Q: The target is the conjugal transfer protein TraR from Gammaproteobacteria: MNEQLKQQLHLQLQQMLESLLAQIAAQTSDVQVVELDQSRLGRLSRIDALQGQQMELETARRKQHQLQVIEGALLRINSDEYGSCFVCGEDIDLNRLMFDPTVTRCINCS

The starting nanobody, numbered sequentially along its chain, is: QVQLQESGGGLVQAGGSLRLSCAGSGRTSSVRIVAWFRQAPGKEREFVSSIDLLFGVTVYRDSVKGRFTIARDNAANAVYLQMNSLKPEDTAVYYCAARVSVTADMYWGQGTQVTVSS

The two are predicted to dock like this:
């Protein structure tokens, strides 16, 4: 992979990380554990509160995964391993890398 | 298991500068993201800036871009916030926060007062 293309993908990865960090910052408050006082909350209101907490947790897990994937690509971008399929060792198509620089498998091993 | 201590706040004239520092102690090697938040009287706490400690990528609230700079001070095991061109609307208590992961709770400092007079 030529050095100019590596620099371009490196910038893209940094921009992806910046965007993700901005999304994490927009999750601005502590995820408060909803304290459910069953004597004061109706059954439907308690169900809505628990559903909201689960959606927030799922969102955080997805962002944590996205963070790990971007970080892994950033660690690899400076190595000779970047752009090689993790499974078969063949070059990953450049159009796939230009679309998503975090991919680790060629189309045949996906 | 992470303790954070802010310093560097104070009173400054509009247009002036301050540098806040966030010193960490305890198990700081696992911290991934350090952020600054602020809270003005009668307002909700709001995000100011953050830095990813592994790659140094930074994020800023739009209203402080170009005036504030967040950076790591490796020699002091600290993160600082350089605040230039301060405005009265920057008056707030500034809090440092540290995050080990997106799914973990944040560790918070006690806060430091910044007051910008016109």
């Amino acid at each position: 992979m030529n050095e100019q293309l590596k620099q371009q993908l490196h910038l893209q990865l940094q921009q992806m990380l910046e965007s993700l960090l901005a999304q994490i910052a927009a999750q601005t408050s502590d995820v408060q554990v909803v304290e459910l006082d069953q004597s004061r909350l109706g059954r439907l209101s308690r169900i809505d509160a628990l559903q909201g907490q689960q959606m927030e947790l799922e969102t955080a897990r997805r962002k944590q995964h996205q963070l790990q994937v971007i970080e892994g690509a950033l660690l690899r971008i400076n190595s000779d391993e970047y752009g090689s399929c993790f499974v078969c060792g063949e070059d990953i198509d450049l159009n796939r890398l230009m679309f998503d620089p975090t991919v680790t498998r060629c189309i045949n091993c996906s | 298991q992470v303790q954070l201590q802010e310093s560097g706040g104070g009173l400054v004239q509009a247009g002036g500068s301050l540098r806040l520092s966030c010193a960490g102690s305890g198990r700081t090697s696992s911290v991934r993201i350090v952020a600054w938040f602020r809270q003005a009287p009668g307002k909700e706490r709001e995000f100011v800036s953050s830095i990813d400690l592994l790659f140094g990528v930074t994020v800023y609230r739009d209203s402080v871009k170009g005036r504030f700079t967040i950076a790591r001070d490796n020699a002091a095991n600290a993160v600082y916030l350089q605040m230039n061109s301060l405005k009265p609307e920057d008056t707030a208590v500034y809090y440092c926060a540290a995050r080990v992961s997106v799914t973990a709770d944040m560790y918070w400092g006690q806060g430091t007062q910044v007051t910008v007079s016109s």

A: All structures and shifts in binding described here come from computation, not experiment.

Q: What happens when the binder's Arg32 goes to Gly in CDR1 and Phe55 to Val in CDR2?

A: The modelled interface deteriorates, and the starting design remains the template. Arg32 forms a salt bridge with the target's Glu71, while Phe55 lies against Leu17, Glu71, Leu74 and Leu75. With the charge and ring removed, no reliable binding arrangement emerges, and either loss could be responsible.

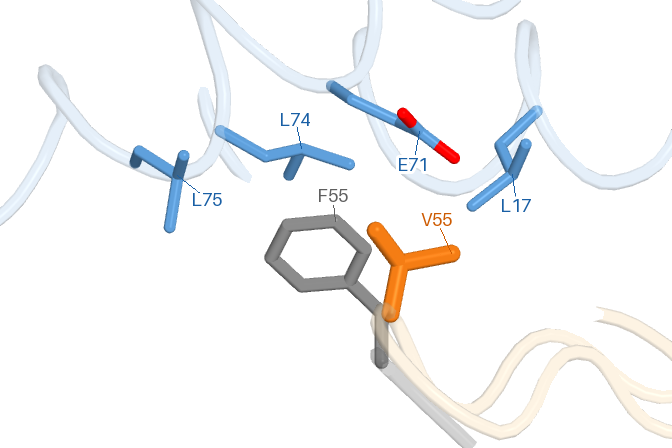
Phe55 to Val, overlaid on the template's pose near target Leu17, Glu71, Leu74 and Leu75, with the old side chain gray, the new orange and target residues blue. Here and below, any dashes link polar atoms that lie close in one sampled model; only those that persist from model to model count as bonds in the text.

Q: And Ser101 to Ile, in CDR3?

A: This candidate is a far poorer predicted binder. Serine only grazes the target's Gln64, and with isoleucine the nanobody cannot be placed with confidence. A branched, nonpolar group may suit this polar spot badly.

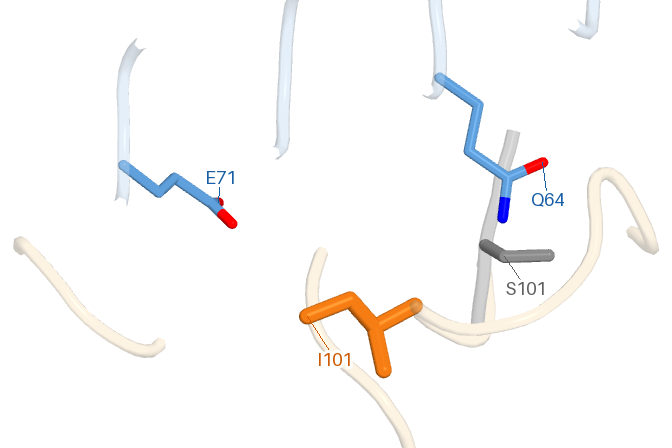
Ser101 to Ile, with target Gln64 and Glu71.

Q: What about Ile33 to Trp in CDR1, with Val59 to Leu in CDR2?

A: The pair is far inferior by the score. Both original residues rest on the target's Leu21, and Val59 also meets Ala22. The larger replacements may crowd this helix, but the candidate's placement is uncertain and their effects cannot be separated.

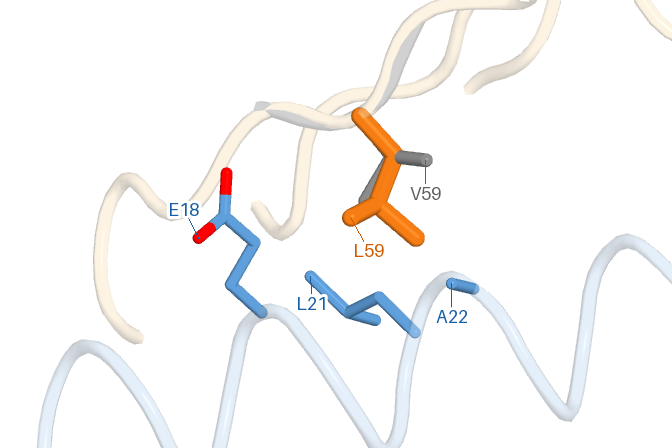
Val59 to Leu, overlaid on the template's pose near target Glu18, Leu21 and Ala22.

Q: How does Arg32 to Lys fare?

A: It is predicted to boost binding and becomes the template. Lysine keeps the positive charge and the salt bridge to the target's Glu71, so the contacts alone do not explain its advantage.

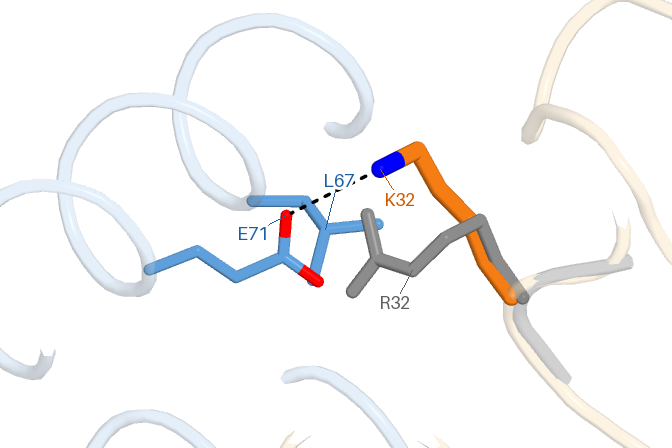
Arg32 to Lys, with target Leu67 and Glu71.

Q: And Asp52 to Asn, in CDR2?

A: The modelled interface improves, and Asn52 joins Lys32 in the template. Aspartate touches the target's Leu21 but holds a negative charge close to Glu71. Asparagine, similar in size but neutral, hydrogen-bonds to Glu71 and touches both Leu17 and Leu21. Trading repulsion for a hydrogen bond probably accounts for the gain.

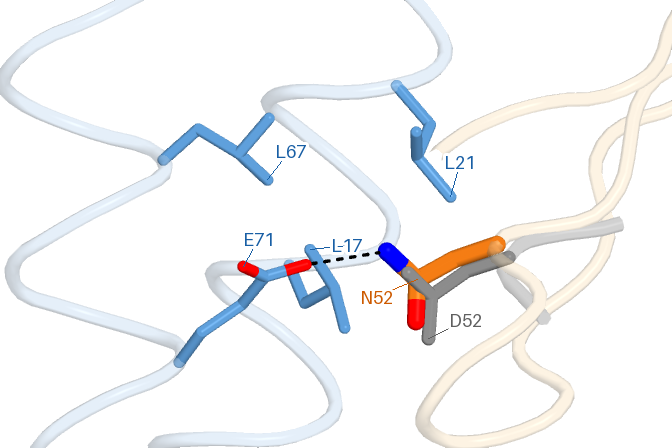
Asp52 to Asn, with target Leu17, Leu21, Leu67 and Glu71.

Q: What does Leu54 to Arg do in the same loop?

A: Predicted binding is about the same, so Leu54 stays. Leucine leans on the target's Glu71, whereas arginine lies against Leu75 and makes no salt bridge. One contact seems simply to replace another.

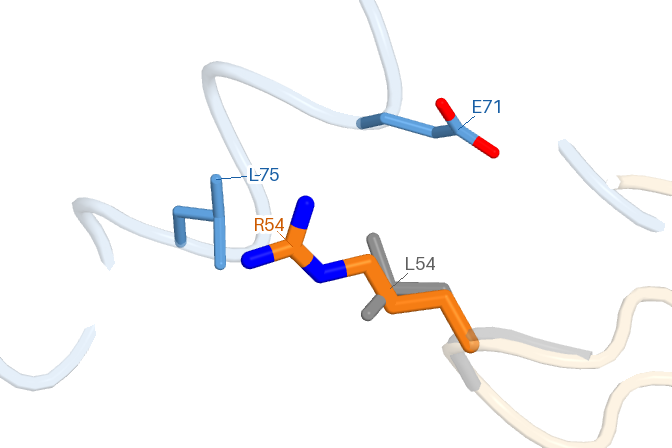
Leu54 to Arg, with target Glu71 and Leu75.

Q: How about Arg99 to Leu, in CDR3?

A: It is predicted to diminish binding sharply. Arginine only brushes the target's Ile24 and Thr28, yet the leucine candidate finds no dependable placement. Such light contacts do not explain so large a loss.

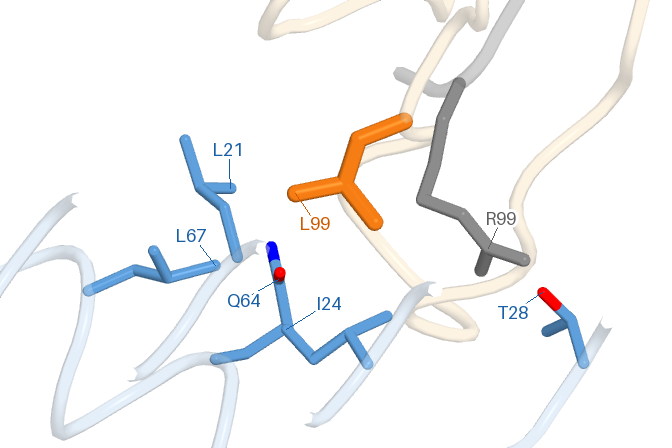
Arg99 to Leu, with target Leu21, Ile24, Thr28, Gln64 and Leu67.

Q: And Phe55 to Asn together with Arg99 to Ile?

A: This is a much poorer predicted binder, and it docks differently. Of the ring's four target partners, Asn55 retains only Leu75, while Ile99 skims Leu21 in place of Ile24 and Thr28. Lost hydrophobic contact is a plausible cause, though both changes may contribute.

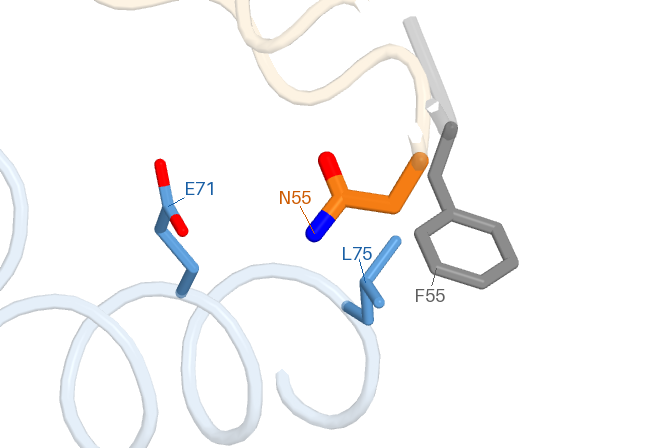
Phe55 to Asn, with the binders overlaid near target Glu71 and Leu75.

Q: What if Arg99 to Leu comes with Asp105 to Pro, also in CDR3?

A: The score is essentially level, and the template stands. In a different binding orientation, Leu99 meets the target's Ile24. Asp105 has no lasting contact, but proline settles against target Thr28, Ser29 and Asp30. Since Leu99 alone fares so badly, proline appears to compensate in this setting.

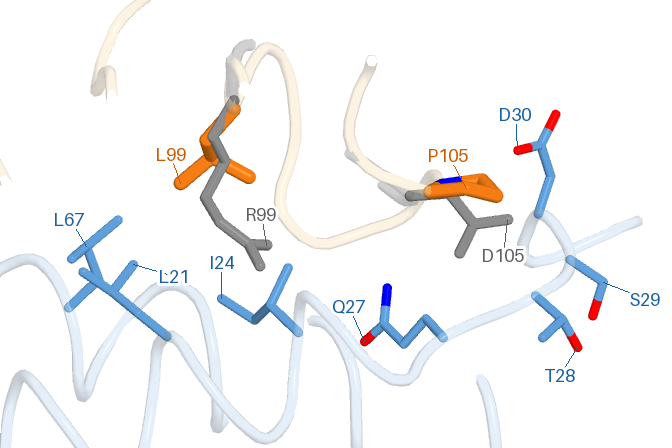
Asp105 to Pro and Arg99 to Leu, with the binders overlaid near target Leu21, Ile24, Gln27, Thr28, Ser29, Asp30 and Leu67.

Q: And Asp105 to Pro with Leu53 to Pro, in CDR2?

A: This candidate is superior by the score, and both prolines enter the template. Position 53 makes no persistent target contact before or after, while Pro105 now rests on the target's Asp30. The binder's Arg99 gains a salt bridge to Asp30, Ser101 a hydrogen bond to Gln64, and Lys32 a contact with Leu67, although Asn52 leaves Leu21. The prolines may stiffen their loops, and removing an acid may ease the approach to Asp30, but neither change can take sole credit.

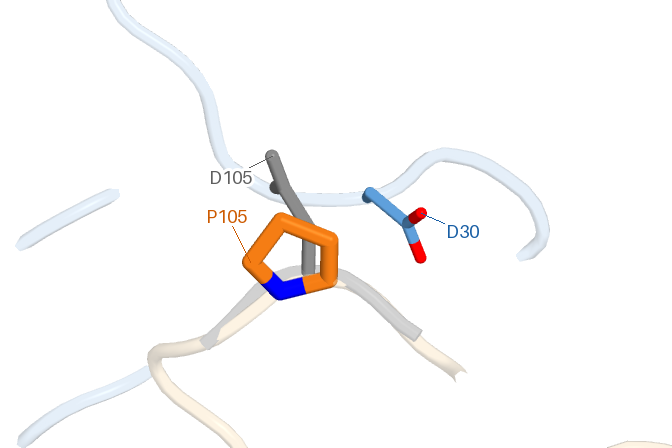
Asp105 to Pro, with target Asp30.

Q: What comes of Ser101 to Arg?

A: The modelled interface holds about even, and serine stays. Its hydrogen bond to the target's Gln64 gives way to a glancing touch, which suggests that the bond is dispensable.

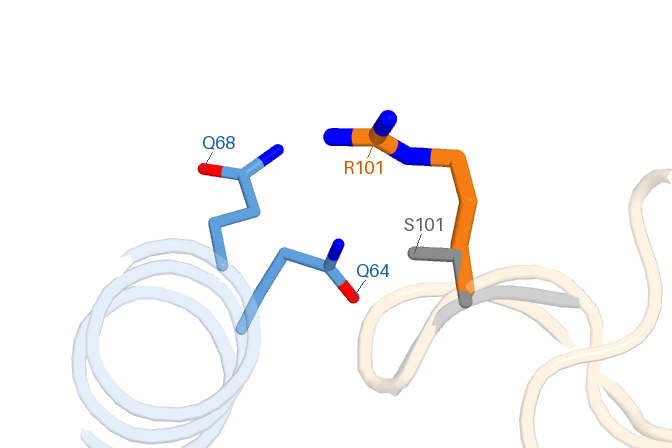
Ser101 to Arg, with target Gln64 and Gln68.

Q: What about Ser50 to Arg and Phe55 to Glu, both in CDR2?

A: The modelled interface deteriorates badly, with no trustworthy docking arrangement. Ser50 just reaches the target's Leu21, where arginine would add bulk and charge. Glutamate replaces the ring with an acid near the target's leucines and Glu71. Either could be harmful.

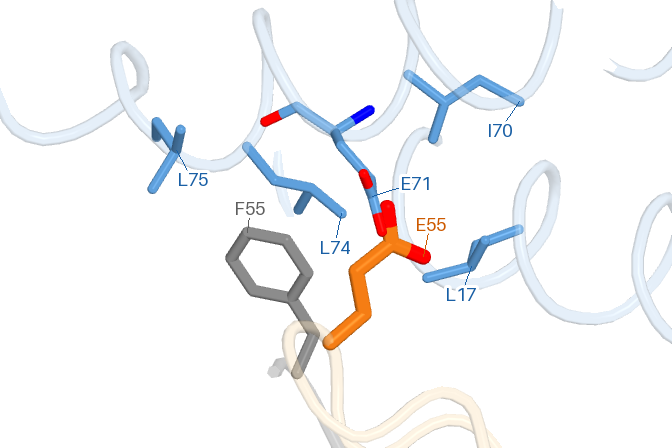
Phe55 to Glu, overlaid on the template's pose near target Leu17, Ile70, Glu71, Leu74 and Leu75.

Q: And Val102 to Asn, in CDR3?

A: It is inferior by the score. Valine nestles among the target's Ile24, Ala60, Lys63 and Gln64, with a backbone hydrogen bond to Gln64. Asparagine keeps that bond and adds one to Ala60's backbone, but loses Lys63. The binder's Thr103 gains target Leu57, while Arg99 parts from Ile24 and Pro105 from Asp30. Nonpolar fit seems to matter more here than an extra hydrogen bond.

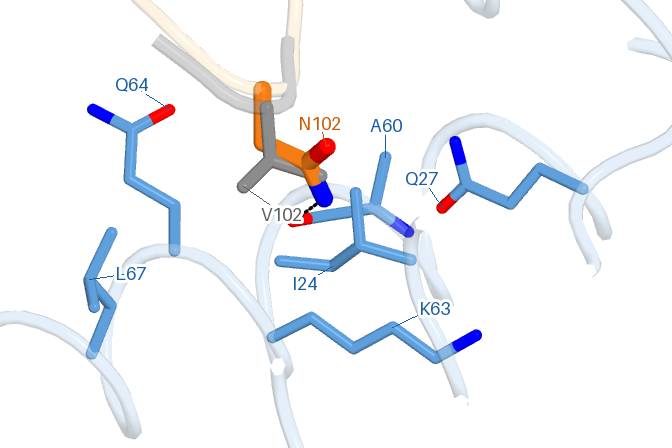
Val102 to Asn, with target Ile24, Gln27, Ala60, Lys63, Gln64 and Leu67.

Q: How does Ser101 to Gln compare?

A: Predicted binding hardly moves, so the template is unchanged. Like arginine, glutamine gives up the hydrogen bond and only brushes the target's Gln64. Size alone therefore seems unlikely to explain the isoleucine result, though that arose on an earlier template.

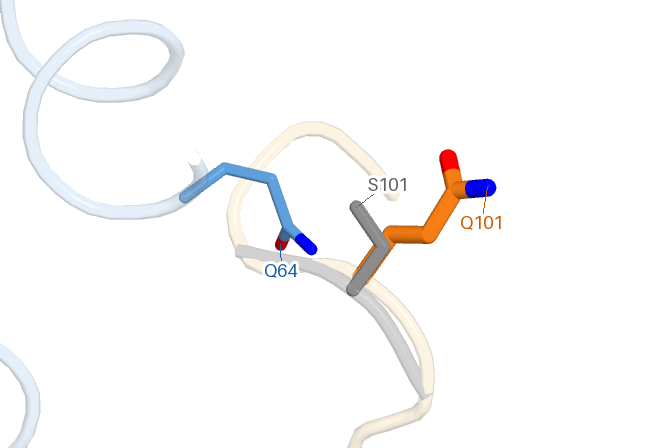
Ser101 to Gln, with target Gln64.

Q: What does Phe55 to Asn do by itself?

A: The change is predicted to diminish binding greatly. Asparagine keeps the target's Leu75 but loses Leu17, Glu71 and Leu74. The nanobody shifts, bringing its framework Phe37 against Ala25 and Phe47 against Glu18 and Leu21. Meanwhile, its Lys32 loses Leu67 and the Glu71 salt bridge, and Ile33 leaves Ile24. The ring appears to anchor the whole arrangement.

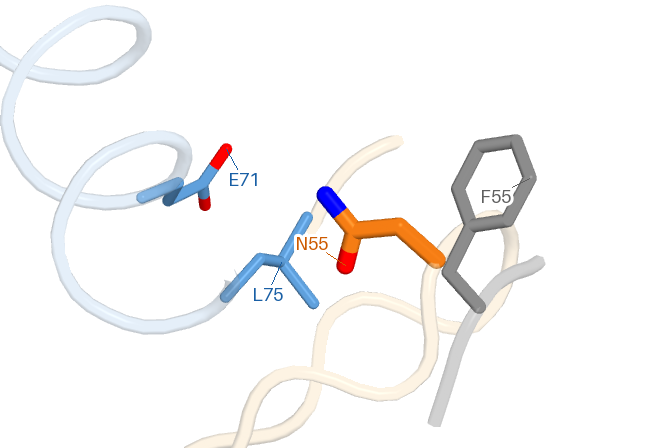
Phe55 to Asn, with the binders overlaid near target Glu71 and Leu75.

Q: And Ile33 to Asp?

A: The result is a far poorer predicted binder. Isoleucine covers the target's Leu21 and Ile24, whereas aspartate reaches only Leu21. The binder also loses Arg99's salt bridge to Asp30 and Ser101's hydrogen bond to Gln64. Placing a charge on this hydrophobic patch is probably costly.

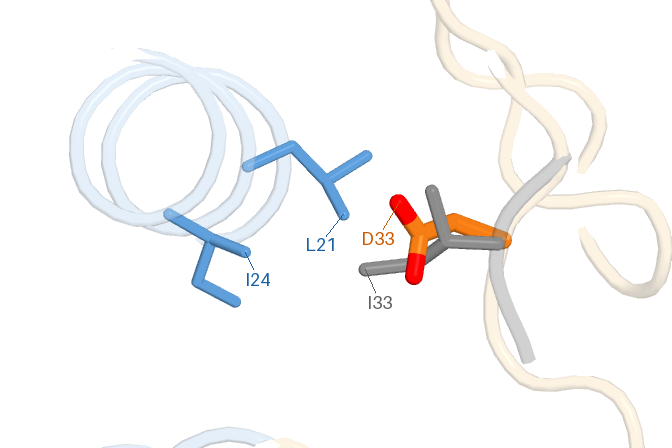
Ile33 to Asp, with target Leu21 and Ile24.

Q: Which design comes out best overall?

A: The template carrying Lys32, Asn52, Pro53 and Pro105 is a far better predicted binder than the start, with a confidently modelled interface. Its sequence is: QVQLQESGGGLVQAGGSLRLSCAGSGRTSSVKIVAWFRQAPGKEREFVSSINPLFGVTVYRDSVKGRFTIARDNAANAVYLQMNSLKPEDTAVYYCAARVSVTAPMYWGQGTQVTVSS

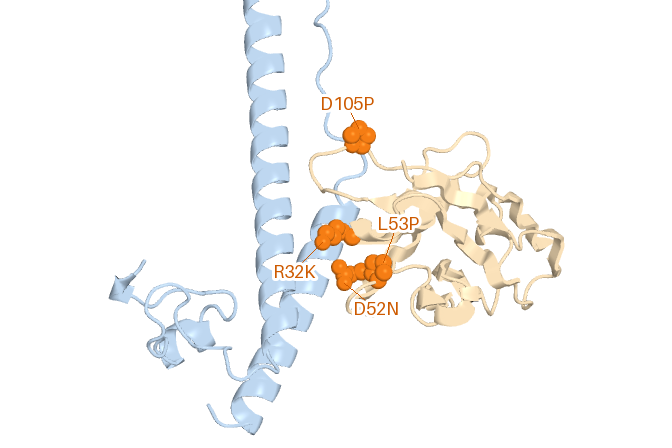
The final complex, with the target pale blue, the binder pale orange and side chains that differ from the start as orange spheres.

Q: What does this target want from a binder?

A: The predictions favor nonpolar side chains against its helices: Phe55 on the target's Leu17, Leu74 and Leu75, Ile33 on Leu21 and Ile24, and Val102 between Ile24 and Ala60. The binder's Val57 and Val59 add cover over Leu21.

They also favor complementary partners for the target's acids: Lys32 and neutral Asn52 for Glu71, and Arg99 for Asp30, alongside the paired prolines at 53 and 105. Binder position 54 tolerates arginine, and 101 accepts several polar residues.

They disfavor an acid at binder position 33 or 52, asparagine at 55 or 102, isoleucine at 101, leucine alone at 99, and enlarging 33 and 59 together.